Biochemist: The target is the ribonuclease VapC from Pseudomonadota: MIAFDTNLLVRVLVNDHPEQVDVVRQLIASDSIFISRTVLLETEWVLRARYKKTRDQLSVFFTALLEIDNTVVEDAEAVSHALEWYAQGADFADALHLAACGKALMHTFDRDFCKAARNAGIAPEVRVWEL

The starting minibinder is: SEEEREEKLEKKMRKLMKLARKAAKIIAREADDDDDDDDDRKEAQKFIEGVLFLLKLLAQQLMEQLEEEA

Backbone model:
């Protein structure tokens, strides 16, 4: 089992560097790939902010990564829930944070924190402080 | 159990089909953009190829699993 950093995931989707893309595709074909939640978080930000990828594009990409047999995502069930909330409009960091809570009640000052997903009944309740 | 594996395989197949439809919709939207320049078209082509690599890999893995059960 090997692990990918952010740049390897970026190369696969952006497909802008033939030699690096070829290396990454060969590694995916020949090994089990671990992807941490922090790498996923950075990858979303880089692809959105630097490469102007849309939420729909990133949702497809990350969902495909979770479904590949030899890709091992840290806390994959929680990440899968976070991707559902992301598809509904949640900020990706917020979605990952909420998905990681387990039994802990999330507290926030942001009344819009994963709001669409919470209103749809697919995300946990949160404690919103309106001060 | 074998029934649980078959159910998981069916769910994965449905999810692959949903991803393929979403990708196709994104591709169609980018093809209809009248304001594209050469750099935008090259980026759209690269995105399409990157996503297709992943979807092809998923499809190949699913086909291998189906063939092993036949």
């Amino acid at each position: 089992m090997i692990a990918f950093d952010t740049n390897l995931l970026v190369r696969v989707l952006v497909n802008d560097h033939p030699e690096q893309v070829d290396v990454v595709r060969q590694l995916i074909a020949s090994d089990s790939i671990f992807i941490s939640r922090t790498v996923l978080l950075e990858t979303e930000w880089v692809l959105r902010a630097r490469y102007k990828k849309t939420r729909d594009q990133l949702s497809v990409f990350f969902t495909a990564l979770l479904e590949i047999d030899n890709t091992v995502v840290e806390d994959a069930e929680a990440v899968s829930h976070a991707l559902e909330w992301y598809a509904q409009g949640a900020d990706f960091a917020d979605a990952l944070h909420l998905a990681a809570c387990g039994k802990a009640l999330m507290h926030t000052f942001d009344r819009d924190f994963c709001k669409a997903a919470r209103n749809a009944g697919i995300a946990p309740e949160v404690r919103v402080w309106e001060l | 159990s074998e029934e649980e594996r078959e159910e998981k395989l069916e769910k994965k197949m449905r999810k692959l089909m949903k991803l393929a439809r979403k990708a196709a919709k994104i591709i169609a939207r980018e093809a209809d953009d009248d304001d594209d320049d050469d750099d935008d078209r090259k980026e759209a082509q690269k995105f399409i190829e990157g996503v297709l690599f992943l979807l092809k890999l998923l499809a190949q893995q699913l086909m291998e699993q189906l063939e092993e059960e036949a």

Structural biologist: Every structure and binding outcome discussed here is computed, not measured.

Biochemist: What does Leu19Ala+Ile26Gln do in the binder's first helix?

Structural biologist: Leu19 rests on the target's Val60, Thr63 and Ala64, and Ile26 on its Asp56 and Gln57. The pair is expected to reduce affinity sharply. No reliable binding mode emerges, perhaps because both swaps remove nonpolar bulk facing one target helix.

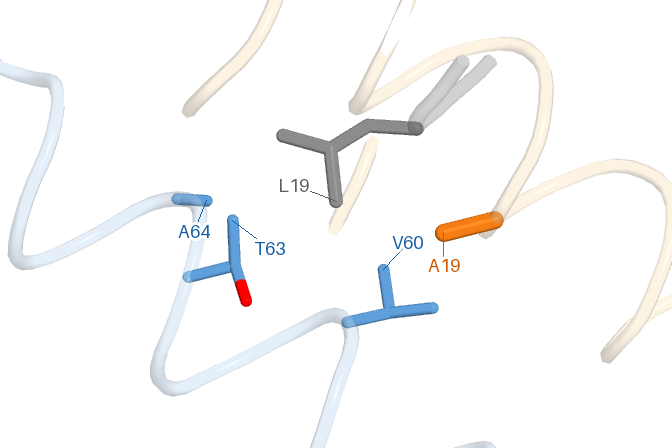
Leu19Ala near target Val60, Thr63 and Ala64, with the old side chain gray, the new one orange and target residues blue. Dashes in these pictures mark polar contacts in a single prediction; a bond that most other predictions lack is treated as absent in the text.

Biochemist: And Lys15Met+Ile26Thr?

Structural biologist: Binder Lys15 forms a salt bridge with target Glu67, while Ile26 lies against Asp56 and Gln57. This variant underperforms in silico, and its placement is uncertain. Losing the charge, the packing or both could be responsible.

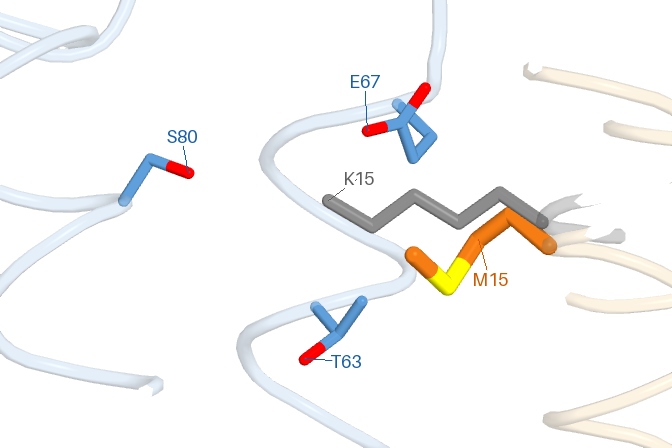
Lys15Met with target Thr63, Glu67 and Ser80.

Biochemist: What about Glu30Leu?

Structural biologist: Binder Glu30 hydrogen-bonds to target Gln57. The calculation favors the swap, making this the current lead. Leu30 only grazes Gln57, binder Ile26 gains target Val60, and binder Lys46 loses target Asp16. Removing a negative charge near the target's Asp56 may help, but the contacts give no clear explanation.

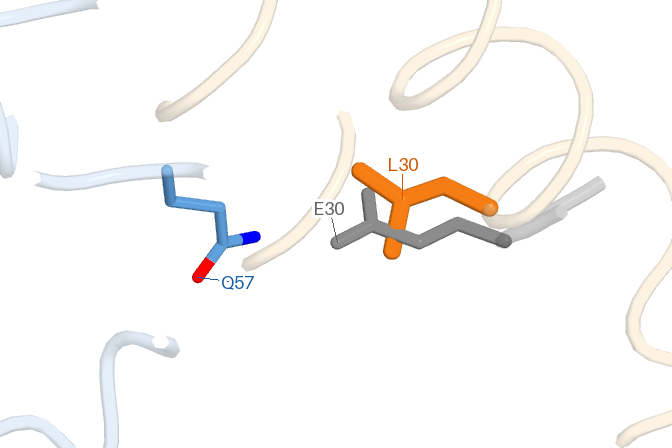
Glu30Leu beside target Gln57.

Biochemist: How does Phe47Ile fare in the second helix?

Structural biologist: The binder's Phe47 sits against target Leu13 and Gln57. Isoleucine is predicted to destabilize the complex severely. No dependable arrangement is found, suggesting that a shorter, branched side chain cannot replace the ring's broad surface.

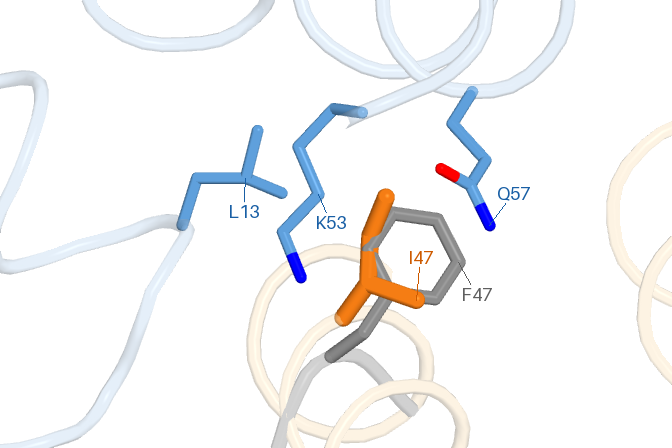
Phe47Ile with target Leu13, Lys53 and Gln57.

Biochemist: And Leu58Ile?

Structural biologist: Binder Leu58 touches target Ala64, Glu67 and Ile68. This swap is expected to enhance affinity and joins the current lead. Ile58 keeps those partners, and binder Lys12 picks up a hydrogen bond to the Glu67 backbone. The different branching may seat the helices more snugly.

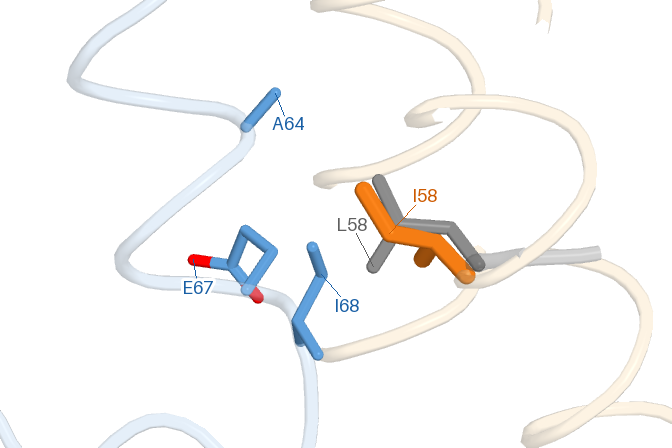
Leu58Ile against target Ala64, Glu67 and Ile68.

Biochemist: What happens with Ile26Lys+Gln61Met?

Structural biologist: Binder Ile26 covers target Asp56, Gln57 and Val60, while Gln61 hydrogen-bonds to target Asn70 and the backbone of Asp69. The calculation strongly disfavors the pair. It yields no trustworthy complex, possibly because a charge enters a packed site while methionine gives up the amide's hydrogen bonds.

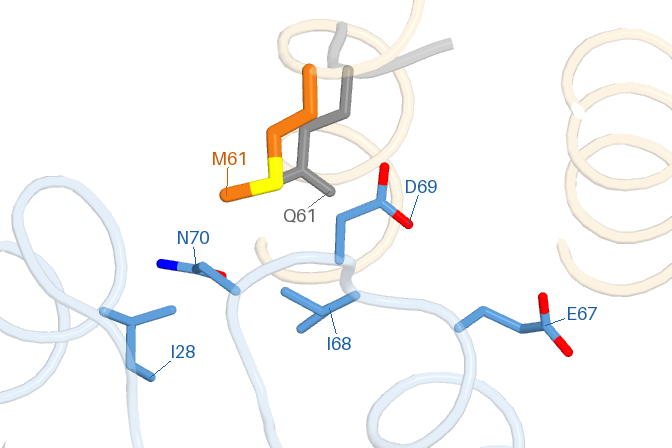
Gln61Met near target Ile68, Asp69 and Asn70.

Biochemist: And Gln61Lys alone?

Structural biologist: That replaces the same amide at the target's Asp69–Asn70 loop, and it is expected to reduce affinity. Lys61 still touches Asp69, but without the hydrogen bonds. Binder Lys12 also loses its bond to Glu67, and binder Leu57 leaves target Ile68. Hydrogen-bond geometry seems to matter more here than an opposite charge.

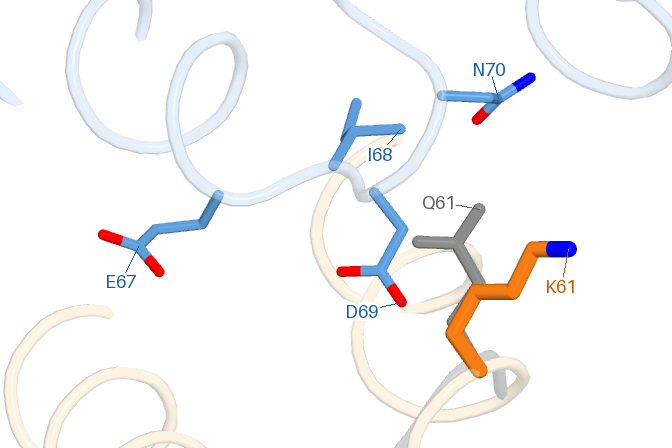
Gln61Lys with target Glu67, Ile68, Asp69 and Asn70.

Biochemist: What does Phe47Ala+Gln61Met give?

Structural biologist: It replaces the binder's ring on target Leu13 and Gln57, and its amide at Asp69 and Asn70. The result underperforms badly in silico. Ala47 hardly reaches the target, Met61 lies on Ile68 and Asp69 without hydrogen bonds, and binder Gln65 loses its bond to Asp69. Both sites probably suffer.

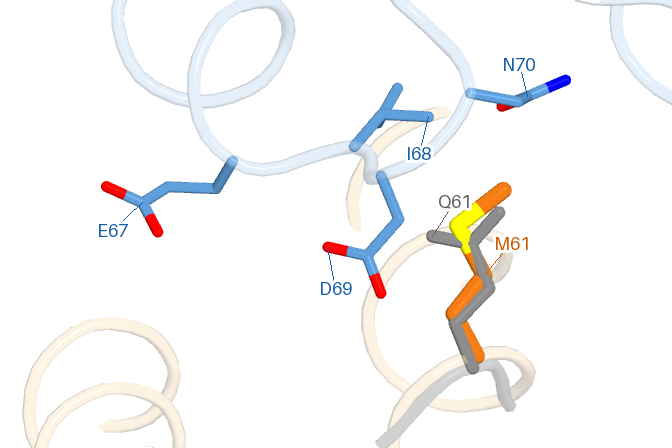
Gln61Met with target Glu67, Ile68, Asp69 and Asn70.

Biochemist: How about Gly50Tyr+Gln61Glu?

Structural biologist: Binder Gly50 just brushes target Val12, Asn15 and Arg25, and Gln61 holds the Asp69 loop. A large destabilization of the complex is predicted, with no credible docking. Tyrosine may be too bulky, and glutamate may repel Asp69, but this round cannot separate them.

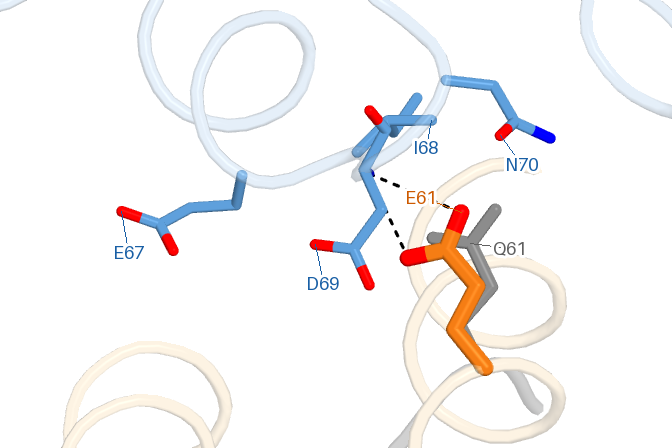
Gln61Glu near target Glu67, Asp69 and Asn70.

Biochemist: And Lys15Arg+Phe47Trp?

Structural biologist: Binder Lys15 pairs with target Glu67, and Phe47 meets Leu13 and Gln57. Together the swaps outperform the current lead in silico, so both stay. Arg15 preserves the salt bridge, while Trp47 keeps the old partners and adds target Lys53. The larger ring plausibly covers more surface, though either swap could supply the gain.

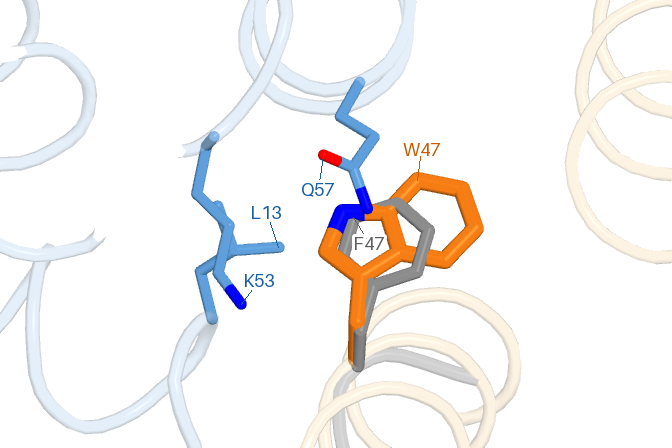
Phe47Trp among target Leu13, Lys53 and Gln57.

Biochemist: What comes of Ile26Gln+Glu43Asp?

Structural biologist: In the current lead, Ile26 contacts target Asp56 and Gln57, and Glu43 skims target Lys53. The combination is disfavored by the calculation. Gln26 retains only Asp56, while Asp43 remains marginal. Lost packing at 26 is the likelier cause, although that swap is not isolated.

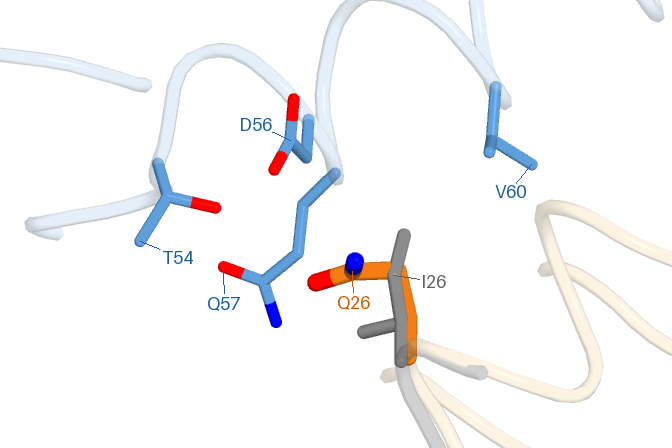
Ile26Gln with target Thr54, Asp56, Gln57 and Val60.

Biochemist: And Gly50Ala+Val51Ile?

Structural biologist: Both binder residues make only glancing contact, Gly50 with target Val12, Leu13, Asn15 and Arg25, and Val51 with Leu13 and Val60. The pair is predicted to stabilize the complex and is carried forward. Ala50 now presses on Leu13, and Ile51 on Leu13, Val60 and Phe61. Binder Ile26 and Trp47 reach Val60, and binder Glu49 forms a salt bridge with Arg25, though binder Phe53 loses Val12. The added carbons probably fill hydrophobic gaps, and alanine also suits a helix better than glycine.

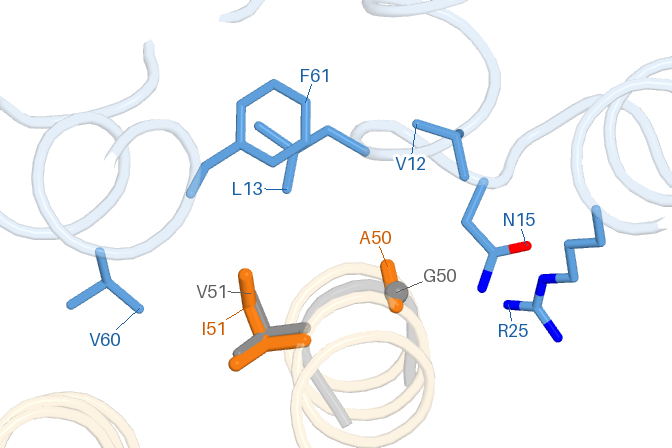
Gly50Ala+Val51Ile with target Leu13, Val60 and Phe61.

Biochemist: What does Lys46Arg do?

Structural biologist: Binder Lys46 leans on target Asn15 and hydrogen-bonds to it through its own backbone. Expected affinity is about the same, so lysine stays. Arg46 keeps that bond, which needs no particular side chain. It adds target Asp16, while binder Glu43 pairs with Lys53 and Ala50 touches Asn15, all without evident benefit.

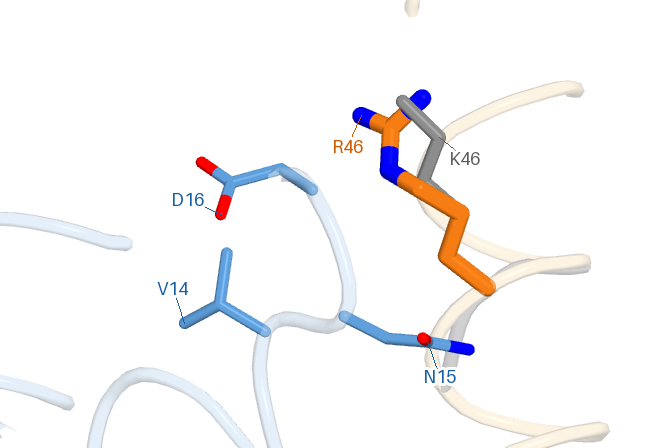
Lys46Arg beside target Val14, Asn15 and Asp16.

Biochemist: And Ile26Gln+Leu54Asn?

Structural biologist: Binder Ile26 lies on target Asp56, Gln57 and Val60, and Leu54 on Phe61 and Ala64. Affinity is expected to fall steeply. The binder finds no convincing position, plausibly because polar amides are costly to bury against nonpolar surfaces.

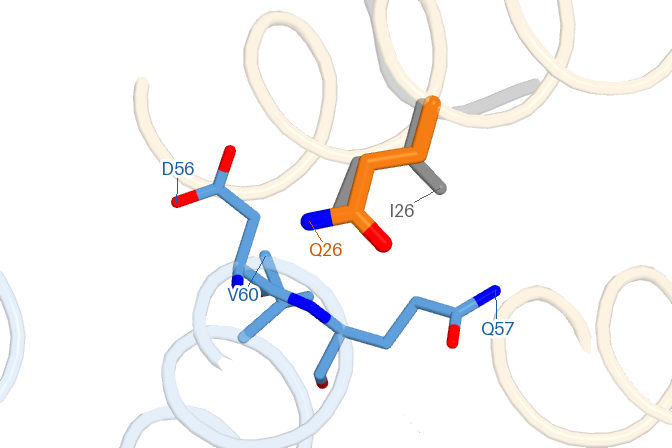
Ile26Gln near target Asp56, Gln57 and Val60.

Biochemist: What about Glu2Arg?

Structural biologist: The binder's Glu2 has no lasting contact with the target. The swap performs about equally in silico and is not kept. Arg2 finds no steady partner either, so charge here probably matters little.

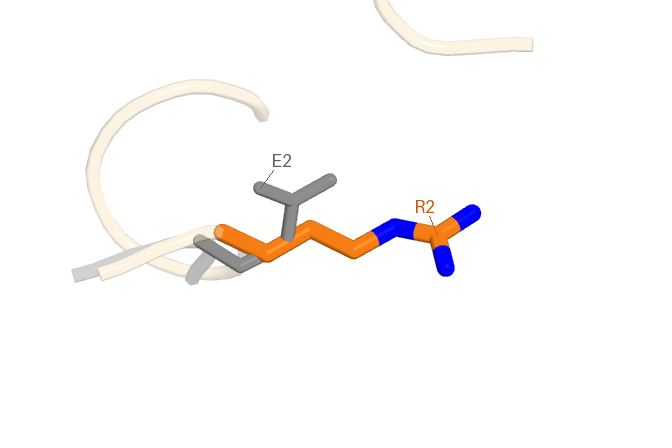
Glu2Arg, with no target residue close enough to draw.

Biochemist: And Glu49Pro+Phe53Tyr?

Structural biologist: Binder Glu49 hydrogen-bonds to target Asn15 and forms a salt bridge with Arg25, which binder Phe53 also touches. These swaps are predicted to destabilize the complex. Pro49 scarcely meets either partner, Tyr53 keeps Arg25 and adds Val12, and binder Arg29 loses a hydrogen bond to target Thr54. Proline is the likelier culprit, since it drops polar contacts and can distort a helix.

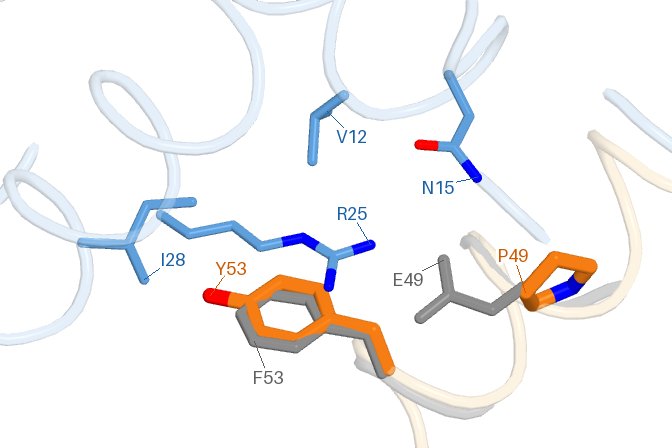
Glu49Pro+Phe53Tyr with target Val12, Asn15, Arg25 and Ile28.

Biochemist: Which design comes out best overall?

Structural biologist: The one carrying Lys15Arg+Glu30Leu+Phe47Trp+Gly50Ala+Val51Ile+Leu58Ile, which far outperforms the start in silico and has a confidently predicted interface: SEEEREEKLEKKMRRLMKLARKAAKIIARLADDDDDDDDDRKEAQKWIEAILFLLKLIAQQLMEQLEEEA

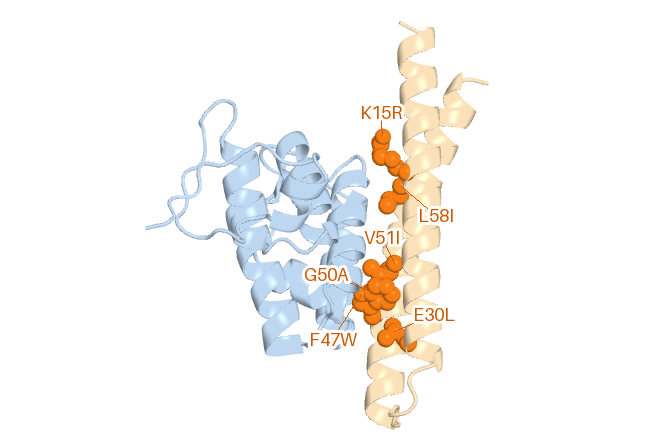
The final complex, with the target pale blue, the binder pale orange and side chains that differ from the start as orange spheres.

Biochemist: So what does this target want from a binder?

Structural biologist: The predictions favor a closely fitted hydrophobic center over target Leu13, Val60, Phe61, Ala64 and Ile68. The binder supplies it with a large aromatic at 47, a small residue at 50, and aliphatic side chains at 19, 26, 51, 54, 57 and 58. Leucine is preferred to glutamate at 30.

Around that center, the models favor a positive residue at binder position 15 for target Glu67, glutamine at 61 for the Asp69–Asn70 loop, and glutamate at 49 for Asn15 and Arg25. They argue against shrinking 47 or replacing Gln61. On weaker evidence from paired swaps, they also disfavor alanine at 19, polar residues at 26 or 54, a bulky ring at 50 and proline at 49.